A binder to this site on bacterial nucleoside 2-deoxyribosyltransferase faces a mixed surface, where nonpolar side chains lie beside charged loops and accessible backbone groups. The chemical problem is to cover the former without stripping water from polar groups that then find no partner. The binder is a 113-residue nanobody, numbered sequentially rather than by an antibody scheme. All structures and effects described here are model predictions, untested by experiment.

Target sequence: MGGLSRPEKSVYLAGAIERAPDGGATWRSRVQALLTQLGFSVFNPCIEEFEVLDAEEKKHFRQWKTENPERFQKAIRKILDRDLHHLMHHTALIVCYFDRYAMEGAGTAGELTLAYWAGIPVYLVLGIPRADVPSWILGCATRIFEDFTSLEEAFREHCRNGQVSAMVAGGGHGL

Starting nanobody: QVQLVESGGGLVQPGRSLRLSCAASGYDISPFAVAWYRQAPGKQRELVASIRYRGVLNYADSVKGRFTISRDNGKNTVYLQMNSLKPEDTAVYYCNVVLFDYWGQGTQVTVSS

Modelled complex:
């Protein structure tokens, strides 16, 4: 029902952005397309990265990293606040692609640590051999997938086994 | 096949207590948020409480201080302790695994003198 106050059914797509060659966009687009088709809300940080910045910040904040650290910190905190607010208040599951670019940065590890602490499940897709993944990152994971195909099948199998019956009940069985 | 079975409903007098259980089978729900909803006759279904693996997420204002959500992950079960029941708490109570939208069949709670 449209009037129900439901807990968020949102999937947060974590992984490298700044250091990734394509900004992490290709895998996120693939996963987002499937999850949206299956009825999940998806938070894709790649899409609206700068929506919280004003015009001056959008134009200059990357230069400020070295030239004006105080203004840089103020600007980057707006992005942090948006992303971490969504993670902590709206996220039911993280899907994380952990490749060498995610390992080189700090943001992904921070997000996984917060999810672990808050009790938000983490579906981790490996982009490097398991032996090379830091122990801390493996410890944050709820389930680990060797590729996106197996991740996607896990979501499809879930819908075949239970959620399809609930959605068909819009014709009679739905709650 | 994932199944959620609610139990513990019944007819009670105002001021009394009930404890609802939501037992899951066919799937380990412990990593996932679980919510209790209720629906009174002629009303829309409303959120009552929700819990993550590691702590309570929310209580509706109308039940704060009276209801407590908890979970026993070893038994794959979520509970709703309902104290100081009022006639306005009369409803069918449903449990829901939030991420995958699994629902139980509901259990009736009736608070009446």
């Amino acid at each position: 029902m449209g009037g129900l106050s439901r807990p968020e059914k949102s999937v947060y797509l974590a992984g490298a952005i700044e250091r990734a060659p394509d900004g992490g966009a290709t895998w996120r687009s693939r996963v987002q397309a499937l999850l949206t088709q299956l009825g999940f809300s998806v938070f894709n940080p790649c899409i609206e990265e700068f929506e919280v910045l004003d015009a001056e910040e959008k134009k200059h904040f990357r230069q400020w990293k070295t030239e004006n650290p105080e203004r840089f910190q103020k600007a980057i905190r707006k992005i942090l606040d948006r992303d971490l607010h969504h993670l902590m208040h709206h996220t039911a599951l993280i899907v994380c692609y952990f490749d060498r670019y995610a390992m080189e940065g700090a943001g992904t590890a921070g997000e996984l640590t917060l999810a672990y602490w808050a009790g938000i499940p983490v579906y981790l897709v490996l982009g490097i051999p398991r032996a090379d993944v830091p122990s801390w990152i493996l410890g944050c994971a709820t389930r680990i997938f060797e590729d996106f195909t197996s991740l996607e099948e896990a979501f499809r199998e879930h819908c075949r086994n239970g959620q399809v019956s609930a959605m068909v009940a819009g014709g009679g069985h739905g709650l | 096949q994932v199944q959620l079975v609610e139990s513990g409903g019944g007819l009670v007098q105002p001021g009394r207590s009930l404890r609802l259980s939501c037992a899951a089978s066919g799937y380990d729900i412990s990593p996932f948020a679980v919510a209790w909803y209720r629906q009174a006759p002629g009303k829309q279904r409303e959120l009552v409480a929700s819990i993550r693996y590691r702590g309570v997420l929310n209580y509706a204002d109308s039940v704060k201080g009276r209801f407590t959500i908890s979970r026993d992950n070893g038994k794959n079960t979520v509970y709703l302790q309902m104290n100081s029941l009022k006639p306005e708490d009369t409803a069918v109570y449903y449990c829901n695994v939030v991420l995958f939208d699994y629902w139980g069949q509901g259990t009736q709670v009736t608070v009446s003198s």

Initially, the binder's CDR1 lies against target P121, Y123 and T142, and CDR2 follows the target's Y116–I120 stretch. CDR3 reaches target R6 and P7, a nonpolar patch at F40, A92 and L93, and the helix bearing H158. Each variant is compared with the template, the best design up to that point. Substitutions always refer to the binder.

## Variant 1: F100W

F100W likely makes the binder neither tighter nor looser than the template. In CDR3, tryptophan keeps the phenylalanine's contacts with target F40, F155 and H158 and also reaches Y123. The site apparently accommodates a larger ring without rewarding it, and F100 stays.

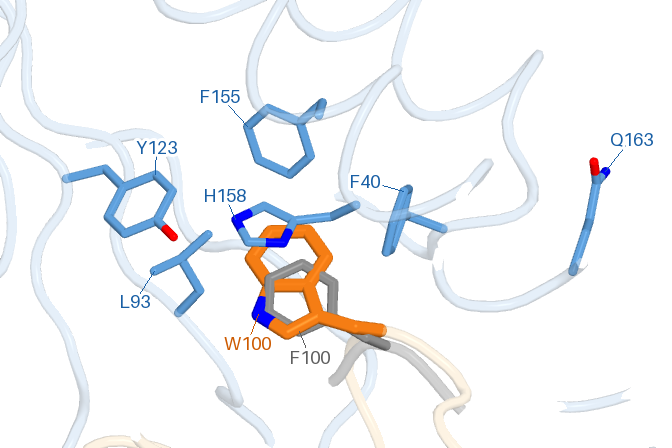
F100W beside target F40, Y123, F155 and H158, with the old side chain gray, the new one orange and target residues blue. The close-ups each come from a single predicted structure, whose polar contacts are dashed; some don't hold up in repeat predictions, and the text doesn't count them.

## Variant 2: Y53F/L99Q

With Y53F/L99Q present, the binder's hold is predicted to loosen. In CDR2, F53 adds target Y116 and T142 to the tyrosine's contact with G119. In CDR3, Q99 hydrogen-bonds to the backbone of target A92 but loses the leucine's contact with F40. The pose shifts, and binder R54 loses its hydrogen bond to target Y116. An amide may suit the nonpolar patch poorly, although neither substitution is isolated. Both are discarded.

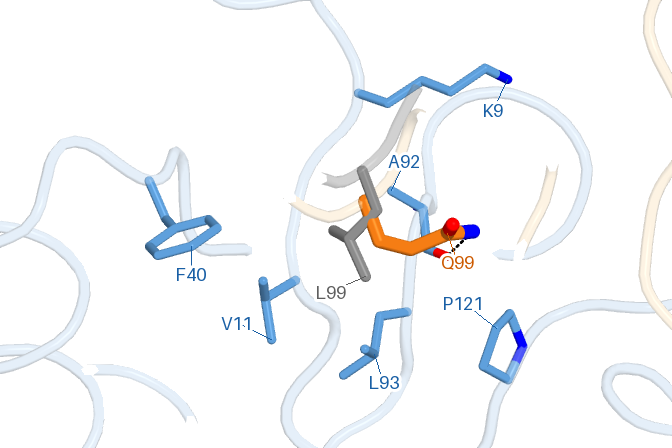
L99Q with target F40, A92, L93 and P121.

## Variant 3: D101Y

Bearing D101Y, the binder is expected to bind far less strongly. The CDR3 aspartate forms a salt bridge with target R6, which neutral tyrosine cannot reproduce, and the variant has no reliable modelled placement. The lost charge, the added bulk or both may be responsible. D101 is retained.

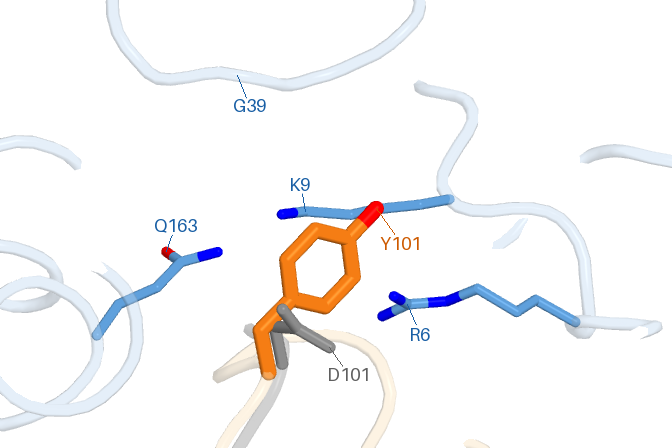
D101Y laid onto the template's pose, near target R6 and K9.

## Variant 4: D101E

Modelling D101E suggests essentially unchanged binding. The longer acid forms its salt bridge with target K9 instead of R6 and touches H173, while framework W103 gains contacts with the target's C-terminal tail. Set beside D101Y, this suggests that negative charge matters more here than exact reach. The template is unchanged.

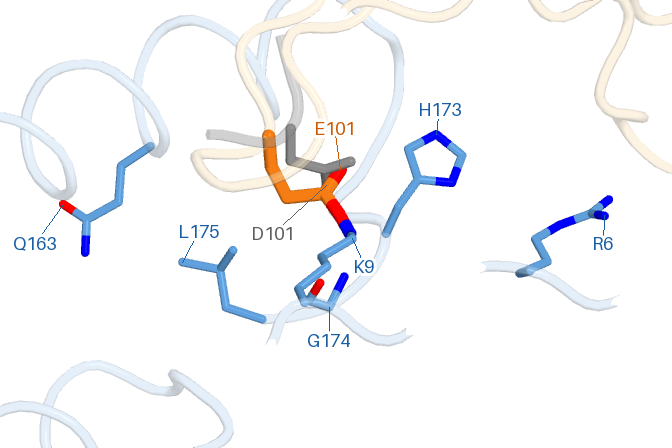
D101E with target R6, K9 and H173.

## Variant 5: Y27T/L99N

Carrying Y27T/L99N, the binder is predicted to bind far worse than the template. Y27 in CDR1 only grazes target Y123, whereas L99 sits against F40, A92 and L93. No dependable pose emerges for the variant. Putting a short, polar side chain on that patch is the likelier cause, but Y27T may contribute. Neither is kept.

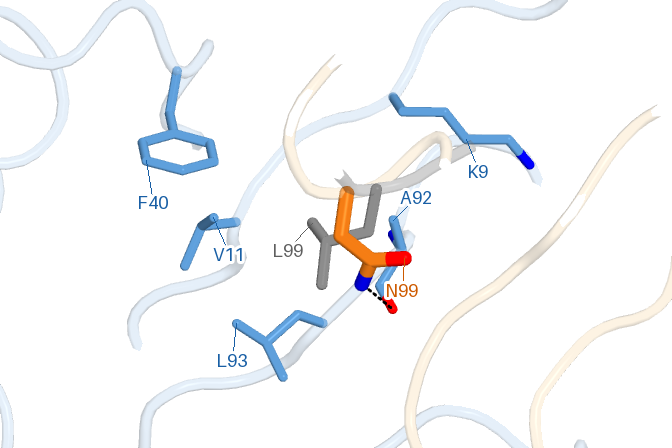
L99N with target F40, A92 and L93.

## Variant 6: R54V/F100P

Judged against the template, the R54V/F100P variant's predicted hold is far looser. Valine cannot replace the hydrogen bonds from R54 in CDR2 to the backbone of target Y116 and W117. Proline removes the ring lying against target F40, F155 and H158 and constrains CDR3. Either loss could explain why the complex cannot be modelled with confidence, and the pair is dropped.

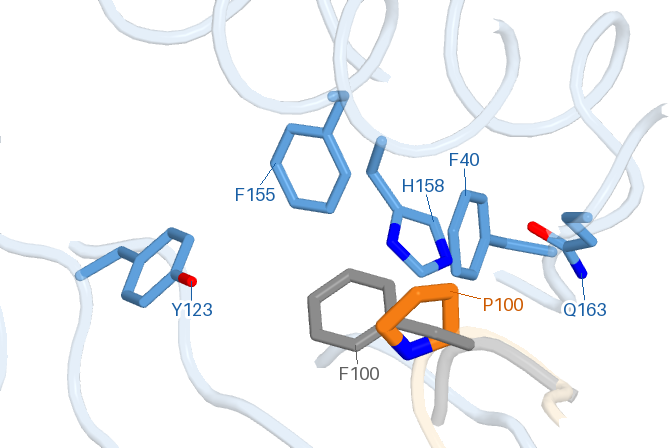
F100P laid onto the template's pose, near target F40, F155 and H158.

## Variant 7: Y53M/V98P

Y53M/V98P likely makes the nanobody a tighter binder. Methionine keeps the contact with target G119 and adds P121, while proline in CDR3 meets target P7 as valine did. The pose shifts: binder R52 exchanges its hydrogen bond to the backbone of target M88 for one to A118, and Q1 bonds to the backbone of N161. A flexible side chain at 53 and a stiffer CDR3 could both help, but their effects cannot be separated. This variant becomes the template.

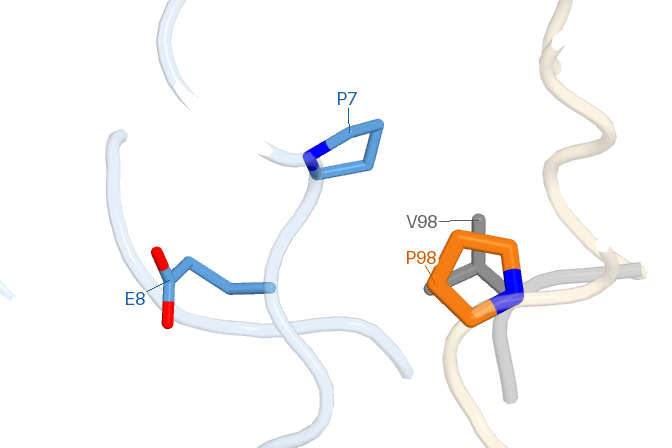
V98P with target P7 and E8.

## Variant 8: F32K

With F32K present, the binder's hold is expected to loosen sharply. The CDR1 phenylalanine rests on target P121, a favorable pairing of an aromatic face with a proline ring. The lysine variant finds no credible pose, perhaps because burying a charge there is costly or because the ring also supports its own loop. F32 remains.

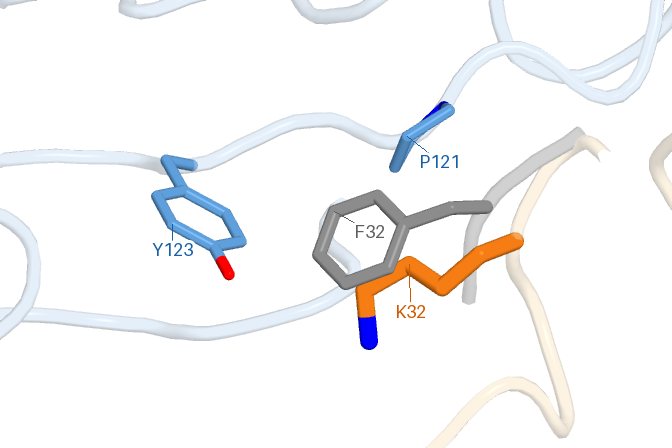
F32K laid onto the template's pose, near target P121 and Y123.

## Variant 9: Y27Q/P31D

Bearing Y27Q/P31D, the binder is predicted to bind more strongly. In CDR1, Q27 hydrogen-bonds to target H158, which the tyrosine only leaned against, and D31 keeps the proline's contact with target T142. Binder P98 gains target K9, while F32 leaves P121. The new hydrogen bond is a plausible source of the gain, though removing a proline may also let the loop adjust. Both substitutions enter the template.

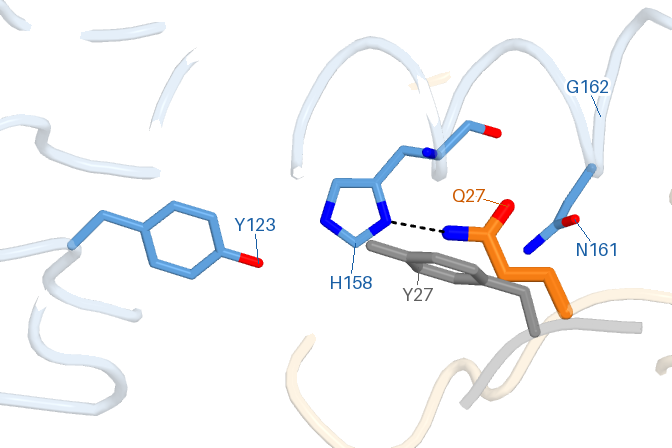
Y27Q with target Y123, H158 and N161.

## Variant 10: R52I/Y59F

Modelling R52I/Y59F suggests much poorer binding. In the template's CDR2, R52 forms a salt bridge with target E8, hydrogen-bonds to the A118 backbone and lies along G119 and I120, while Y59 merely brushes target L4. The variant cannot be placed reliably. Isoleucine can make neither polar interaction, so R52I is the stronger suspect, though it is not tested alone. The pair is rejected.

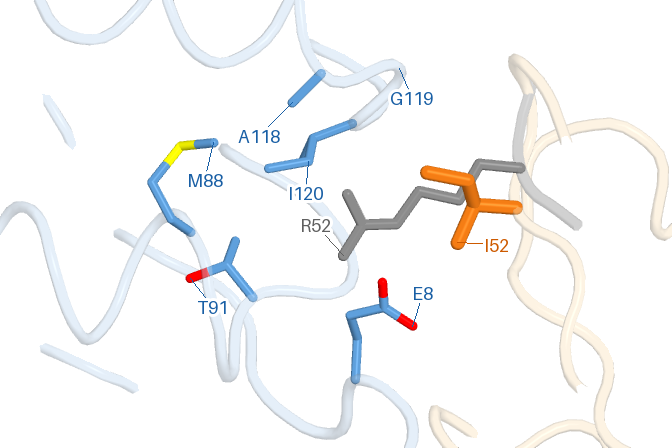
R52I with target E8, A118, G119 and I120.

## Variant 11: R54M

Carrying R54M, the binder is expected to bind far worse than the template. Arginine lies against target Y116 and hydrogen-bonds to its backbone, whereas methionine makes only glancing contact. Neighboring binder M53 also loses target T142. A long side chain alone seems insufficient at this helix end, where backbone carbonyls can accept a donor. R54 stays.

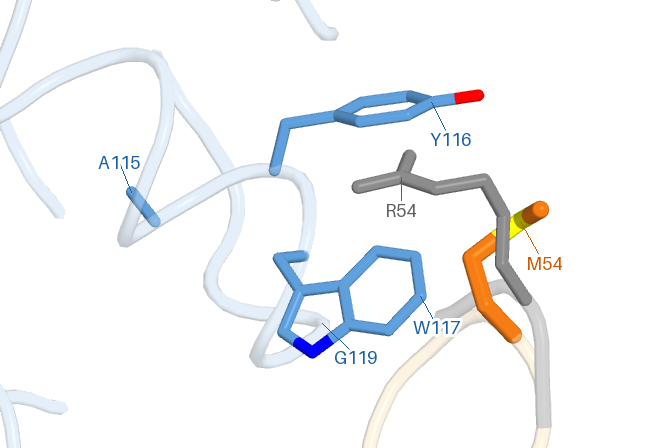
R54M with target Y116, W117 and G119.

## Variant 12: N58Y/L99Y

Against the template, the N58Y/L99Y variant's computed hold is far looser. N58 in CDR2 hardly reaches target L4, so the main contacts at stake are those of L99 with F40, A92 and L93. The variant has no trustworthy pose. Tyrosine may be too large or polar for the leucine's place, although N58Y could share responsibility. Neither is carried forward.

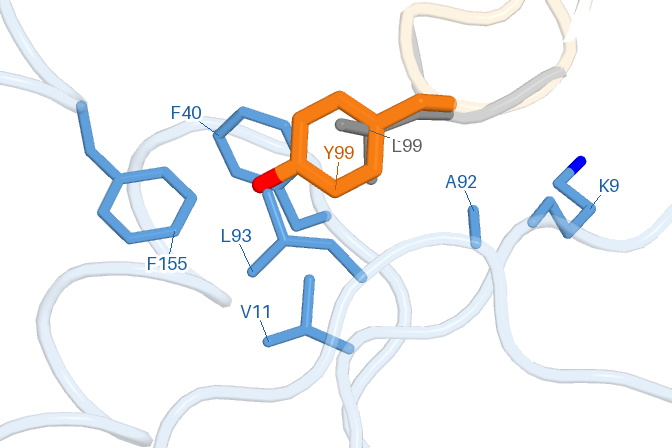
L99Y laid onto the template's pose, near target F40, A92 and L93.

## Variant 13: R52V/Y102H

R52V/Y102H likely makes the nanobody a much looser binder. Of the arginine's partners, valine retains only target G119, giving up the salt bridge to E8 and the hydrogen bond to A118. In CDR3, Y102 skims target H158 and G162, and histidine makes no persistent contact. The pose shifts, and binder M53 loses its backbone hydrogen bond to target G119. The damage probably centers on CDR2, and both substitutions are discarded.

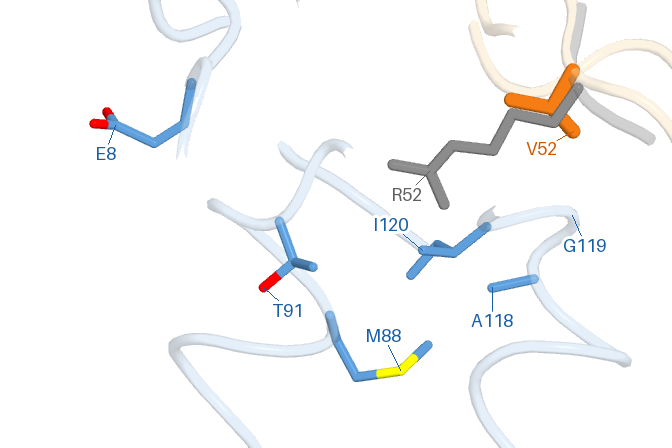
R52V with target E8, A118, G119 and I120.

## Variant 14: R52Y/V56I

With R52Y/V56I present, the predicted hold loosens greatly. Tyrosine hydrogen-bonds to target E8 and touches G119, but the salt bridge and the bond to A118 are gone. Nearby in CDR2, I56 meets target A118 just as valine did. A neutral donor thus seems a poor replacement for arginine, although V56I accompanies it. The template stands.

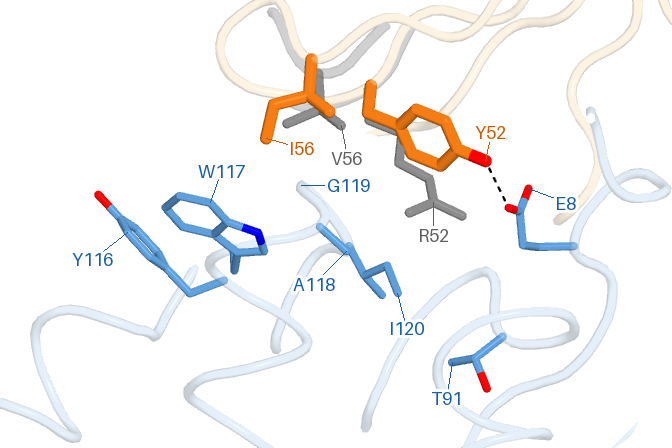
R52Y/V56I with target E8, A118, G119 and I120.

## Variant 15: Y102R

Bearing Y102R, the binder is predicted to bind more strongly. The tyrosine's contact with target H158 and G162 is marginal, and arginine has no stable partner at all. The pose shifts, and binder Q1 gains a backbone hydrogen bond with target R160. Contacts at position 102 do not explain the gain, which may be indirect. Y102R joins the template.

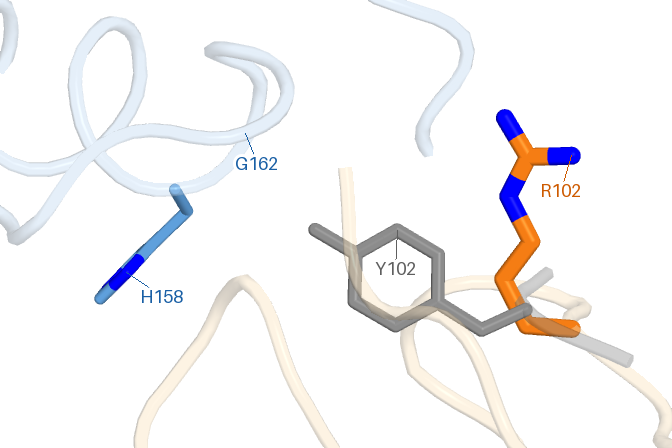
Y102R with target H158 and G162.

## Variant 16: Q27L/F32V

Modelling Q27L/F32V suggests much poorer binding. Both CDR1 residues engage target H158 in the template, Q27 with a hydrogen bond and F32 with its ring. Leucine cannot form that bond and valine has less reach, so either could account for the absence of a convincing pose. Both are rejected.

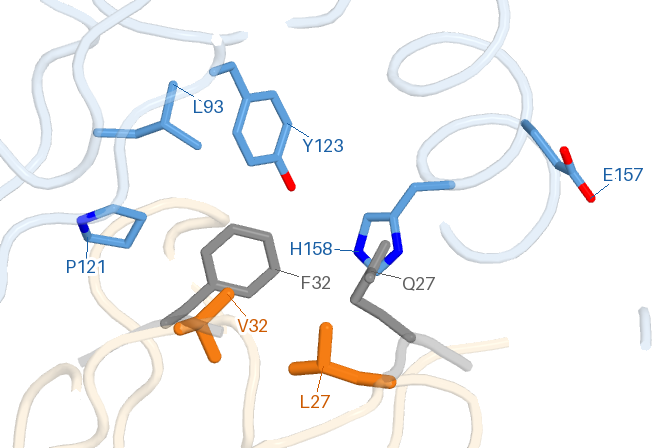
Q27L/F32V with target P121, Y123 and H158.

## Variant 17: V56L/P98D

Carrying V56L/P98D, the binder is expected to bind worse than the template. L56 keeps target A118 but loses G119. Whereas P98 lies against target E8 and K9, D98 forms a salt bridge and a backbone hydrogen bond with R6. However, binder D101 loses its salt bridge to target K9, R52 comes near the like charge of K9, and M53 loses its bond to G119. The new ion pair apparently fails to repay these disruptions, and neither substitution is kept.

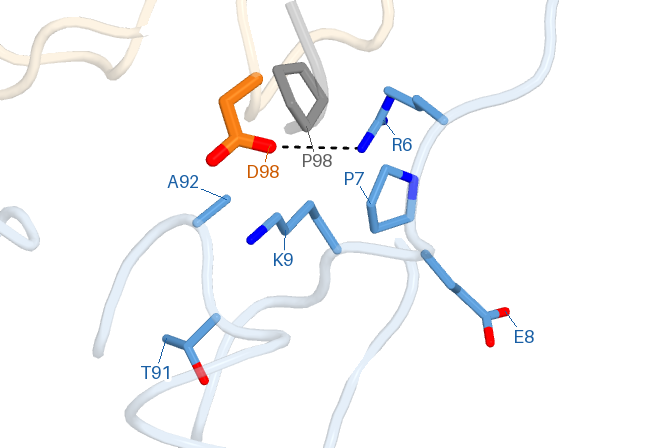
P98D with target R6, E8 and K9.

## Variant 18: R54F

Judged against the template, the R54F variant's predicted hold is looser. Phenylalanine contacts target Y116 and G119 but cannot make the arginine's hydrogen bond to the Y116 backbone. As with R54M, the missing donor is the likely cause, and the ring's contacts may soften the penalty. R54 is retained.

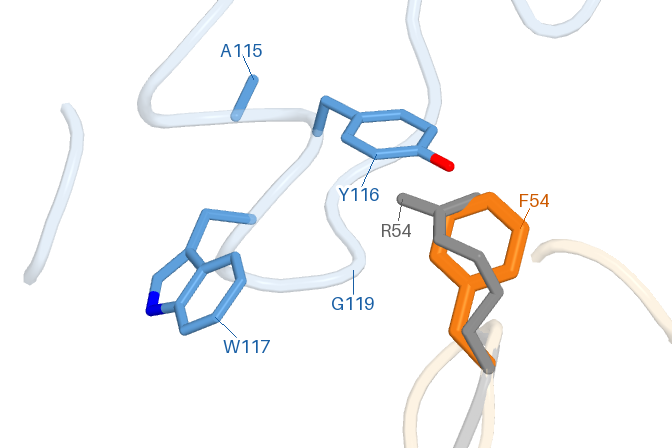
R54F with target Y116, W117 and G119.

## The resulting design

The best design is variant 15, which carries Y27Q/P31D/Y53M/V98P/Y102R. It is predicted to bind far better than the starting nanobody, and its interface is modelled with confidence.

Final sequence: QVQLVESGGGLVQPGRSLRLSCAASGQDISDFAVAWYRQAPGKQRELVASIRMRGVLNYADSVKGRFTISRDNGKNTVYLQMNSLKPEDTAVYYCNVPLFDRWGQGTQVTVSS

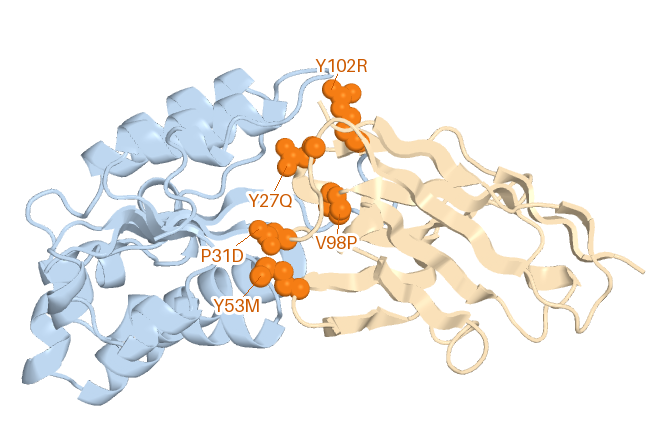
The final complex, with the target pale blue, the binder pale orange and side chains that differ from the start as orange spheres.

The predictions favor arginines in CDR2, with R52 pairing with target E8 and the A118 backbone, and R54 bonding to the Y116 backbone. The evidence is most direct for position 54, since position 52 never changes alone. In CDR3, they favor leucine at 99 against target F40, A92 and L93, an aromatic ring at 100 against F40 and H158, and an acid at 101 for R6 or K9. In CDR1, they favor F32 and Q27 around target H158. M53, P98 and D31 belong to favorable pairs without individual credit, and R102 helps for reasons that remain unclear.

The predictions disfavor neutral replacements for R52, R54 or D101, lysine at 32 and, from paired substitutions only, polar or bulky residues at 99. Added contacts appear to be of little value when they cost the binder its existing salt bridges and backbone hydrogen bonds.